Researcher: The target is a bacterial CoA-binding domain-containing protein: MNDLKSVLMRAKTIAVVGASPNPSRPSHSISLYLMKHGYHVIPVNPGQEMLFGVKCYPSISAIPESVDIVDIFRRSDQVGPIVDESIAKSVGFIWMQDGVIDQLAKERAEAAGIPVEMNNCIYRVHRQLGLK

The starting binder is a nanobody, numbered sequentially along its chain: QLQLVESGGGLVQPGGSLRLSCEASGFTFSAYTMGWYRQAPGKQRELVAFISTDGKTYYADSVKGRFTISRDNAKNTVYLQMNSLRPEDTAIYYCAATRRRGGLSRAYWGKGTPVTVSS

Modelled complex:
């Protein structure tokens, strides 16, 4: 069981995989929410060079800095490679958003020592914990 | 301050053996999971093996049965015994120390030691 309050209070850098320029997408509004609450948001989307006024990277492996949380908004069948990149980058935590479920990828990450939250919304948790 | 220094890399023929060492300083060694990663030219860095604080080990499928990770807490050192080496094992090998802090995994990296497997 993860201590999500500690995770969200300690994390500084959050990579948002599936970040979107479309304001109707949860990955867009949640990215803006995280930025508003002081996180260094790194958008990841191979189709974009810039999002939210910052550089957008095509992949986790392309990010030139440490990542505390990888926040995944991709379909469940697209999660495996993202988790494998996150393991290779030794990220601090993997967060699979609502409806994002890959039990085998979760088990690989946990075996590599990376804690995983699966099928949960970082925005809802952050609000429910009363942070900031 | 935390430092990790790898050694033991070099040139070796296919089928040969090397033993890598990583000496740690500036932290409580026994509190960290120790691991080896490698990066071949033009490829992503990949996990090779780790050994947890309680001695549990993990190996990538590509090295199982050929590589053995071990640690000596008295010497603040982690080792990687590499047997039956193949050309595809050619890479820079990095030592890493990881610990959970506040629910986050955090890694510290050495500078790497190169390993070349060729005839």

How does it sit on the target?

Modeller: The structures and binding effects here are all computed predictions rather than measurements. The binder's CDR3 loop lies against target loops and the helix and strand beside them. Its Leu104 rests among target Arg10, Ala11, Asp68, Gly92 and Phe93, its Ser105 pairs backbones with target Gly92, and its Arg100 meets target Pro115.

Binder Phe50 and Tyr58 in CDR2, with framework Leu47, cover a target helix at Ala111 and Ala112. Elsewhere in the framework, Gln44 hydrogen-bonds to target Ser61, Arg45 bonds to the backbone of target Ala88, and Trp109 leans on target Ser90.

Researcher: Does changing binder Leu104 to Ser cost us anything in binding to the target?

Modeller: Yes, predicted binding falls sharply. Leucine fits against the target's Phe93 and Ala11 and their neighbours, whereas the serine variant cannot be placed reliably on the target. A small polar side chain probably cannot replace that hydrophobic packing. The starting design remains the incumbent, our best so far.

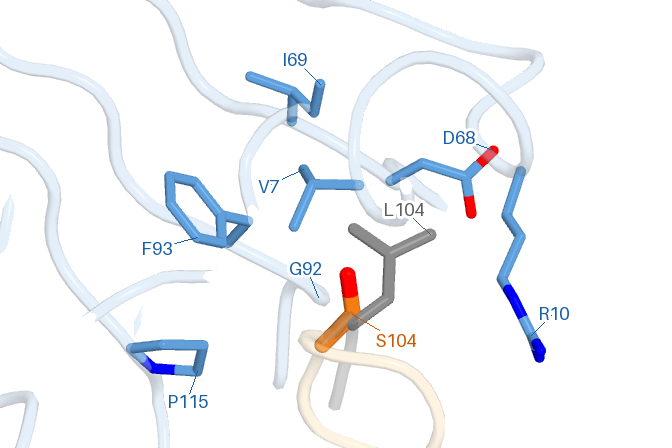
Binder Leu104 to Ser, with the old side chain gray, the new one orange, and target residues including Arg10, Asp68 and Phe93 blue. Throughout, dashed lines are the polar contacts of just the one model drawn; the text goes by what most predictions agree on, which may be fewer bonds.

Researcher: What's the verdict on binder Arg101 to Asn?

Modeller: Neutral. Predicted binding is about the same. Arginine puts a positive charge near target Arg10, while asparagine is uncharged and only grazes it. Binder Tyr37 also gains contact with target Ala88, and the backbone of binder Gly102 bonds to target Ser6. Relieving the repulsion apparently counts for little, and the edit is not kept.

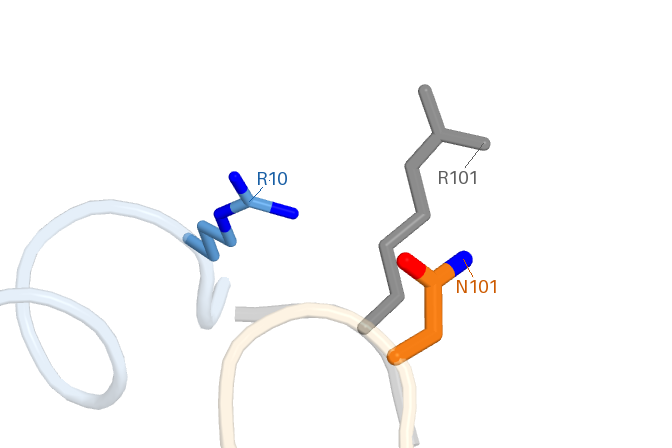
Binder Arg101 to Asn, beside target Arg10.

Researcher: Is Phe50 to Glu, in CDR2, likely to make the binder stickier toward the target?

Modeller: No, it is predicted to be far less sticky. The phenylalanine ring covers target Ala111 and Ala112, and with glutamate no dependable binding arrangement emerges. Alanine methyl groups offer nothing to offset a buried charge, which plausibly explains the loss. Phe50 stays.

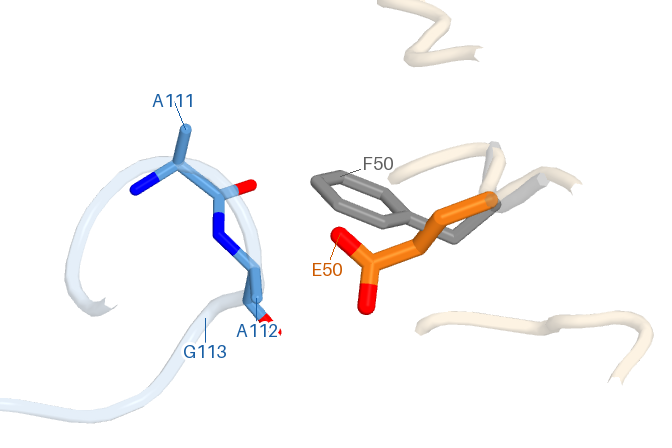
Binder Phe50 to Glu, overlaid on the earlier design's pose near target Ala111, Ala112 and Gly113.

Researcher: Classify the effect of binder Ser105 to Gly on binding as increased, decreased or unchanged.

Modeller: Decreased, in the prediction. The backbone hydrogen bond with target Gly92 survives, but serine's packing against that residue goes. Glycine may also loosen the loop. The incumbent stands.

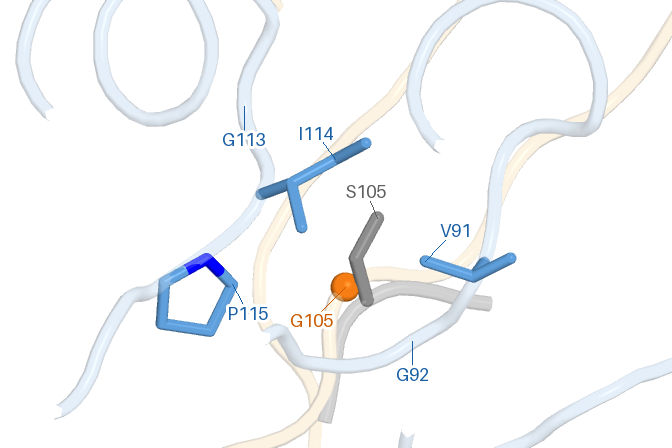
Binder Ser105 to Gly, near target Val91, Gly92 and Ile114.

Researcher: Does binder Ser105 to Asn cost us any binding?

Modeller: No, it brings a large predicted gain. Asparagine keeps both the backbone bond and the packing at target Gly92. It adds hydrogen bonds to the backbones of target Ser90 and Val91 and to the Ser90 side chain, and it reaches target Ile114. Binder Tyr37 also settles against target Ala88. An amide can both donate and accept hydrogen bonds, which seems to suit this loop's exposed backbone. This variant becomes the incumbent.

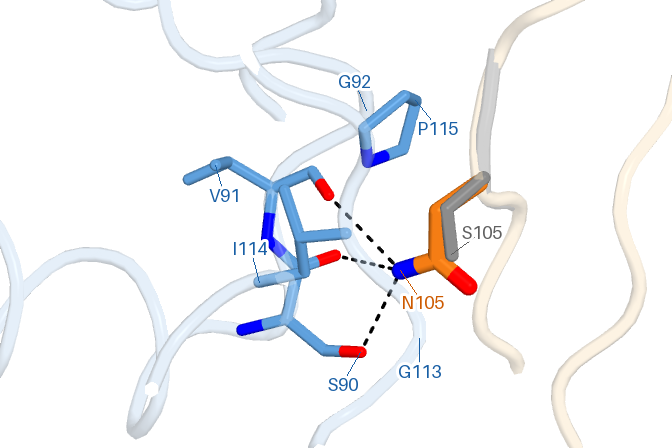
Binder Ser105 to Asn, with target Ser90, Val91, Gly92 and Ile114.

Researcher: What's the verdict on the next step, binder Arg100 to Val?

Modeller: Unfavourable, with weaker modelled binding. Both side chains lie against target Pro115, so the contacts don't explain the difference. Arg100 is retained.

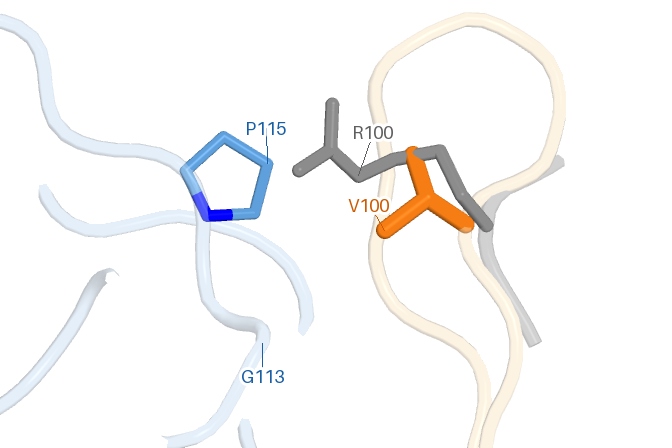
Binder Arg100 to Val, near target Gly113 and Pro115.

Researcher: Is Gly103 to Thr, in CDR3, likely to make the binder stickier?

Modeller: No, much less sticky by prediction. Glycine only brushes target Val7, Gly92, Phe93 and Pro115. Threonine presses on target Asp3 and Val7 and bonds to the Val7 backbone. Binder Gln44 also gains packing on target Ser61, and binder Arg101 no longer crowds target Arg10. Those changes sound helpful, but a branched residue may distort the turn leading into binder Leu104. The edit is dropped.

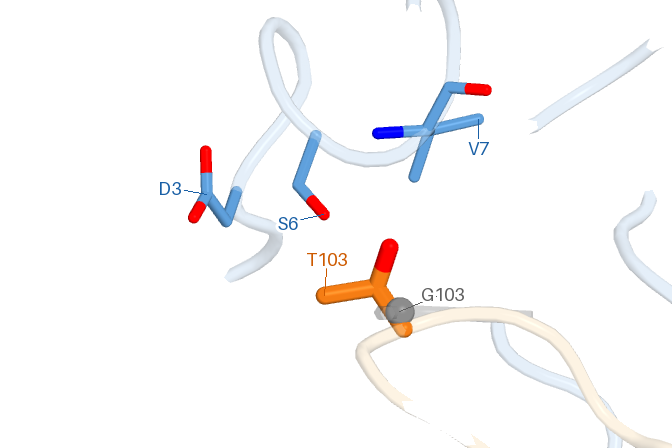
Binder Gly103 to Thr, with target Asp3, Ser6 and Val7.

Researcher: How would you classify binding after binder Asn105 to Arg: increased, decreased or unchanged?

Modeller: Decreased, by a large computed margin. Arginine still bonds to target Ser90 and Gly92 and contacts Ile114, but it trades the bonds to the target's Ser90 and Val91 backbones for one to its Gly113 backbone. New contacts from binder Leu47 to target Ala112 and binder Gly102 to target Ser6 don't make up for it. Arginine is probably too long to reproduce asparagine's fit, and Asn105 stays.

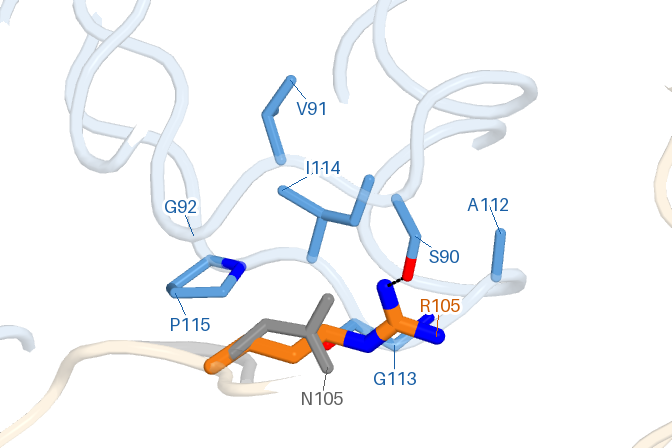
Binder Asn105 to Arg, among target Ser90, Val91, Gly92 and Gly113.

Researcher: Does binder Gly102 to Thr cost us anything?

Modeller: Yes, a great deal of predicted binding. Glycine skims target Ser6, Val7 and Arg10, whereas threonine packs and pairs backbones with target Asp3. Binder Thr33, Gln44 and Tyr58 pick up contacts, and the like-charge pairing at target Arg10 disappears. However, binder Arg100 leaves target Pro115 and binder Leu104 loses target Phe93. The loop seems to be pulled out of its seat, and the incumbent is unchanged.

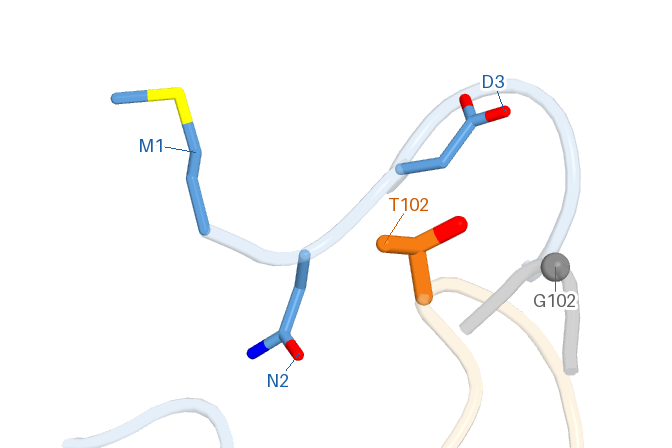
Binder Gly102 to Thr, with the old binder overlaid on the new pose near target Met1, Asn2 and Asp3.

Researcher: And the verdict on binder Leu104 to Asn?

Modeller: Unfavourable, with far weaker binding expected. As with serine, there is no trustworthy placement of the binder. Asparagine is close to leucine in size, so the site around target Ala11 and Phe93 appears to need nonpolar character as well as bulk. Leucine stays.

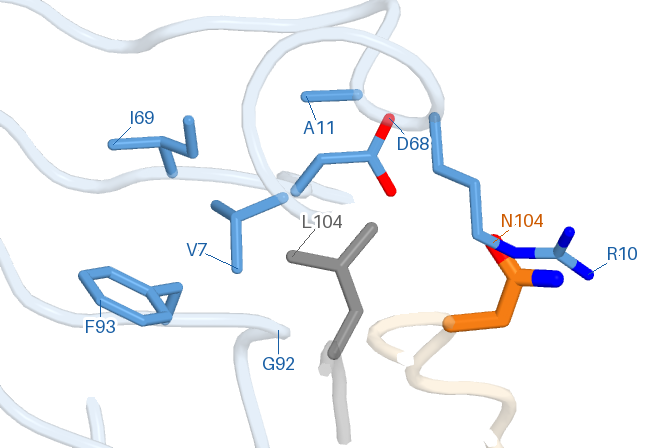
Binder Leu104 to Asn, overlaid on the earlier design's pose among target Arg10, Ala11, Asp68 and Phe93.

Researcher: Is the binder likely to be stickier with its Gly103 changed to Ser?

Modeller: No, it is modelled as less sticky, though the drop is smaller than with threonine. Serine replaces glycine's light touches with a hydrogen bond to the backbone of target Asp3, and binder Gly102 bonds to target Ser6. Both replacements add bonds yet fare worse, suggesting that the loop depends on glycine's small size or backbone freedom. Glycine is kept.

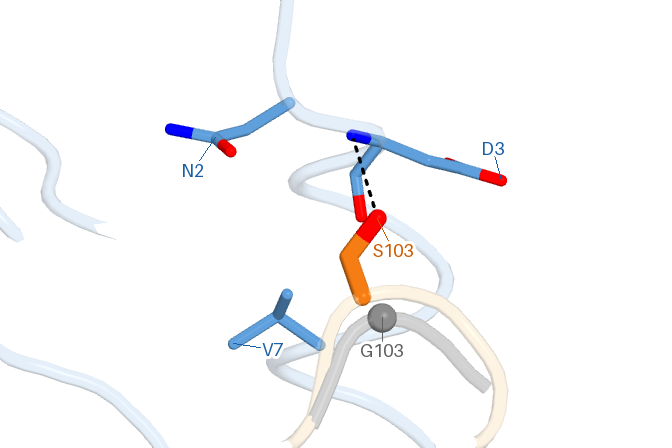
Binder Gly103 to Ser, near target Asn2, Asp3 and Val7.

Researcher: Classify the effect on binding of binder Thr33 to Gly, in CDR1.

Modeller: Increased, according to the prediction. Neither residue makes lasting contact with the target, although binder Tyr58 gains packing against target Ala111. The benefit is presumably indirect, perhaps from giving nearby side chains room to settle. Gly33 joins Asn105 in the incumbent.

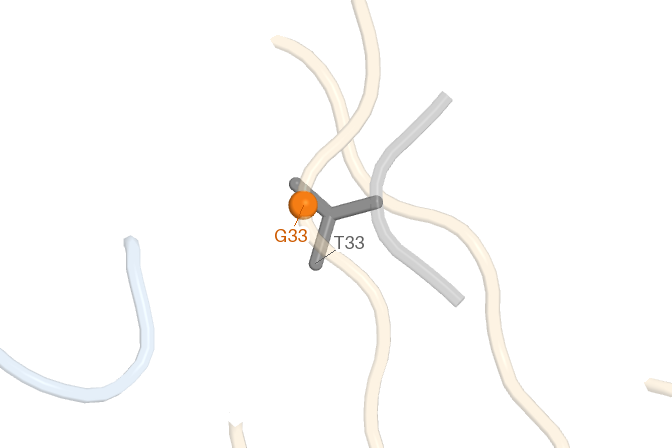
Binder Thr33 to Gly, with no target residue close enough to be drawn.

Researcher: Is there a binding cost to binder Asn105 to Gly?

Modeller: Yes, a large predicted one. Only the backbone bond with target Gly92 remains. The bonds to target Ser90 and Val91 vanish, along with packing on target Gly92, Gly113 and Ile114. That points to the side chain as a major contributor, and the incumbent keeps it.

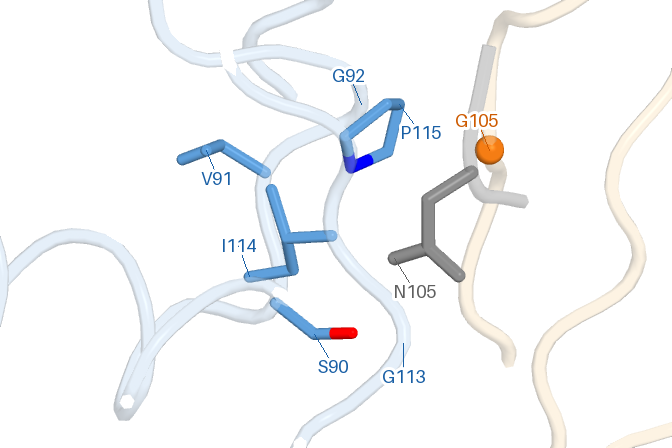
Binder Asn105 to Gly, with target Ser90, Val91, Gly92 and Ile114.

Researcher: What's the verdict on binder Asn105 to Gln?

Modeller: Unfavourable. Computed binding weakens, though less than with glycine. Glutamine preserves the packing and the bonds to target Gly92 and the Ser90 side chain, but misses the target's Ser90 and Val91 backbones. Added contacts from binder Leu47 to target Ala112 and binder Phe50 to target Gly113 don't rescue it. One extra methylene probably puts the amide out of register, and asparagine stays.

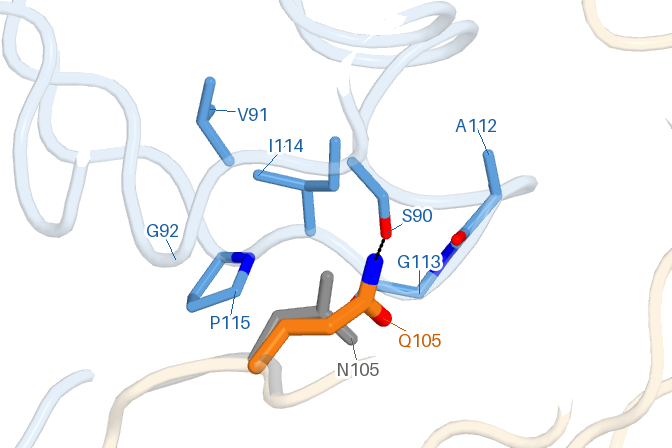
Binder Asn105 to Gln, beside target Ser90, Val91, Gly92 and Gly113.

Researcher: Is Tyr58 to Asn, in CDR2, likely to make the binder stickier?

Modeller: Yes, it is predicted to be stickier. Both residues rest on target Ala111, so that contact doesn't require an aromatic ring, but the contacts leave the gain unexplained. Asn58 is carried into the incumbent.

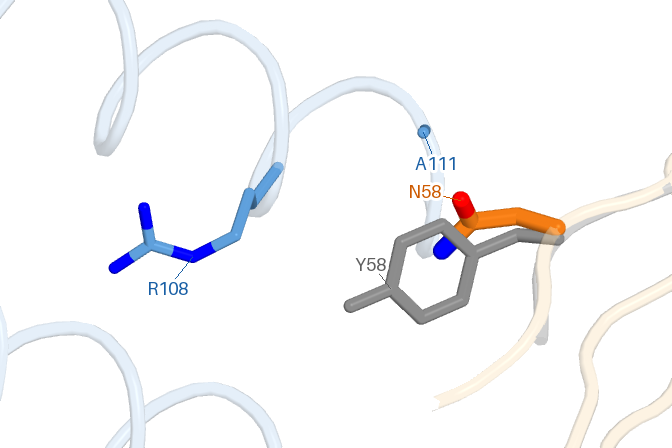
Binder Tyr58 to Asn, near target Arg108 and Ala111.

Researcher: Which design comes out best overall?

Modeller: The binder combining Thr33 to Gly, Tyr58 to Asn and Ser105 to Asn. It is predicted to bind far better than the start, with a confidently modelled interface.

Its sequence is: QLQLVESGGGLVQPGGSLRLSCEASGFTFSAYGMGWYRQAPGKQRELVAFISTDGKTNYADSVKGRFTISRDNAKNTVYLQMNSLRPEDTAIYYCAATRRRGGLNRAYWGKGTPVTVSS

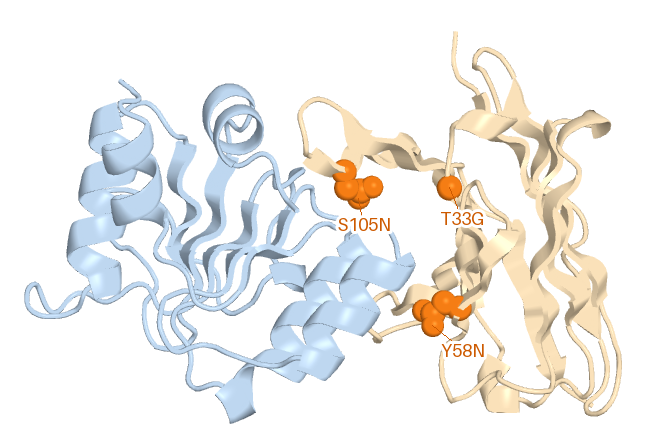
The whole final complex, with the target pale blue, the binder pale orange and the side chains that differ from the start as orange spheres.

Researcher: So what does this target want from a binder?

Modeller: The predictions favour two hydrophobic anchors and a precise polar fit. Binder Leu104 fills the site beside target Phe93, and binder Phe50 covers the helix at target Ala112. Binder Asn105 offers a short amide to the target backbone at Ser90 and Val91, where serine, glycine, glutamine and arginine all do worse.

Around these, the predictions prefer glycine at binder positions 33, 102 and 103, asparagine over tyrosine at 58, and arginine over valine at 100, while 101 tolerates asparagine. Binder Tyr37, Gln44, Arg45, Leu47 and Trp109 complete the modelled interface, along with a salt bridge from binder Arg106 to target Asp68, though no step tests them.

Avoid polar or charged replacements at the hydrophobic anchors, a longer or shorter side chain at binder position 105, and side chains on the two CDR3 glycines, which lower predicted binding even when they add hydrogen bonds.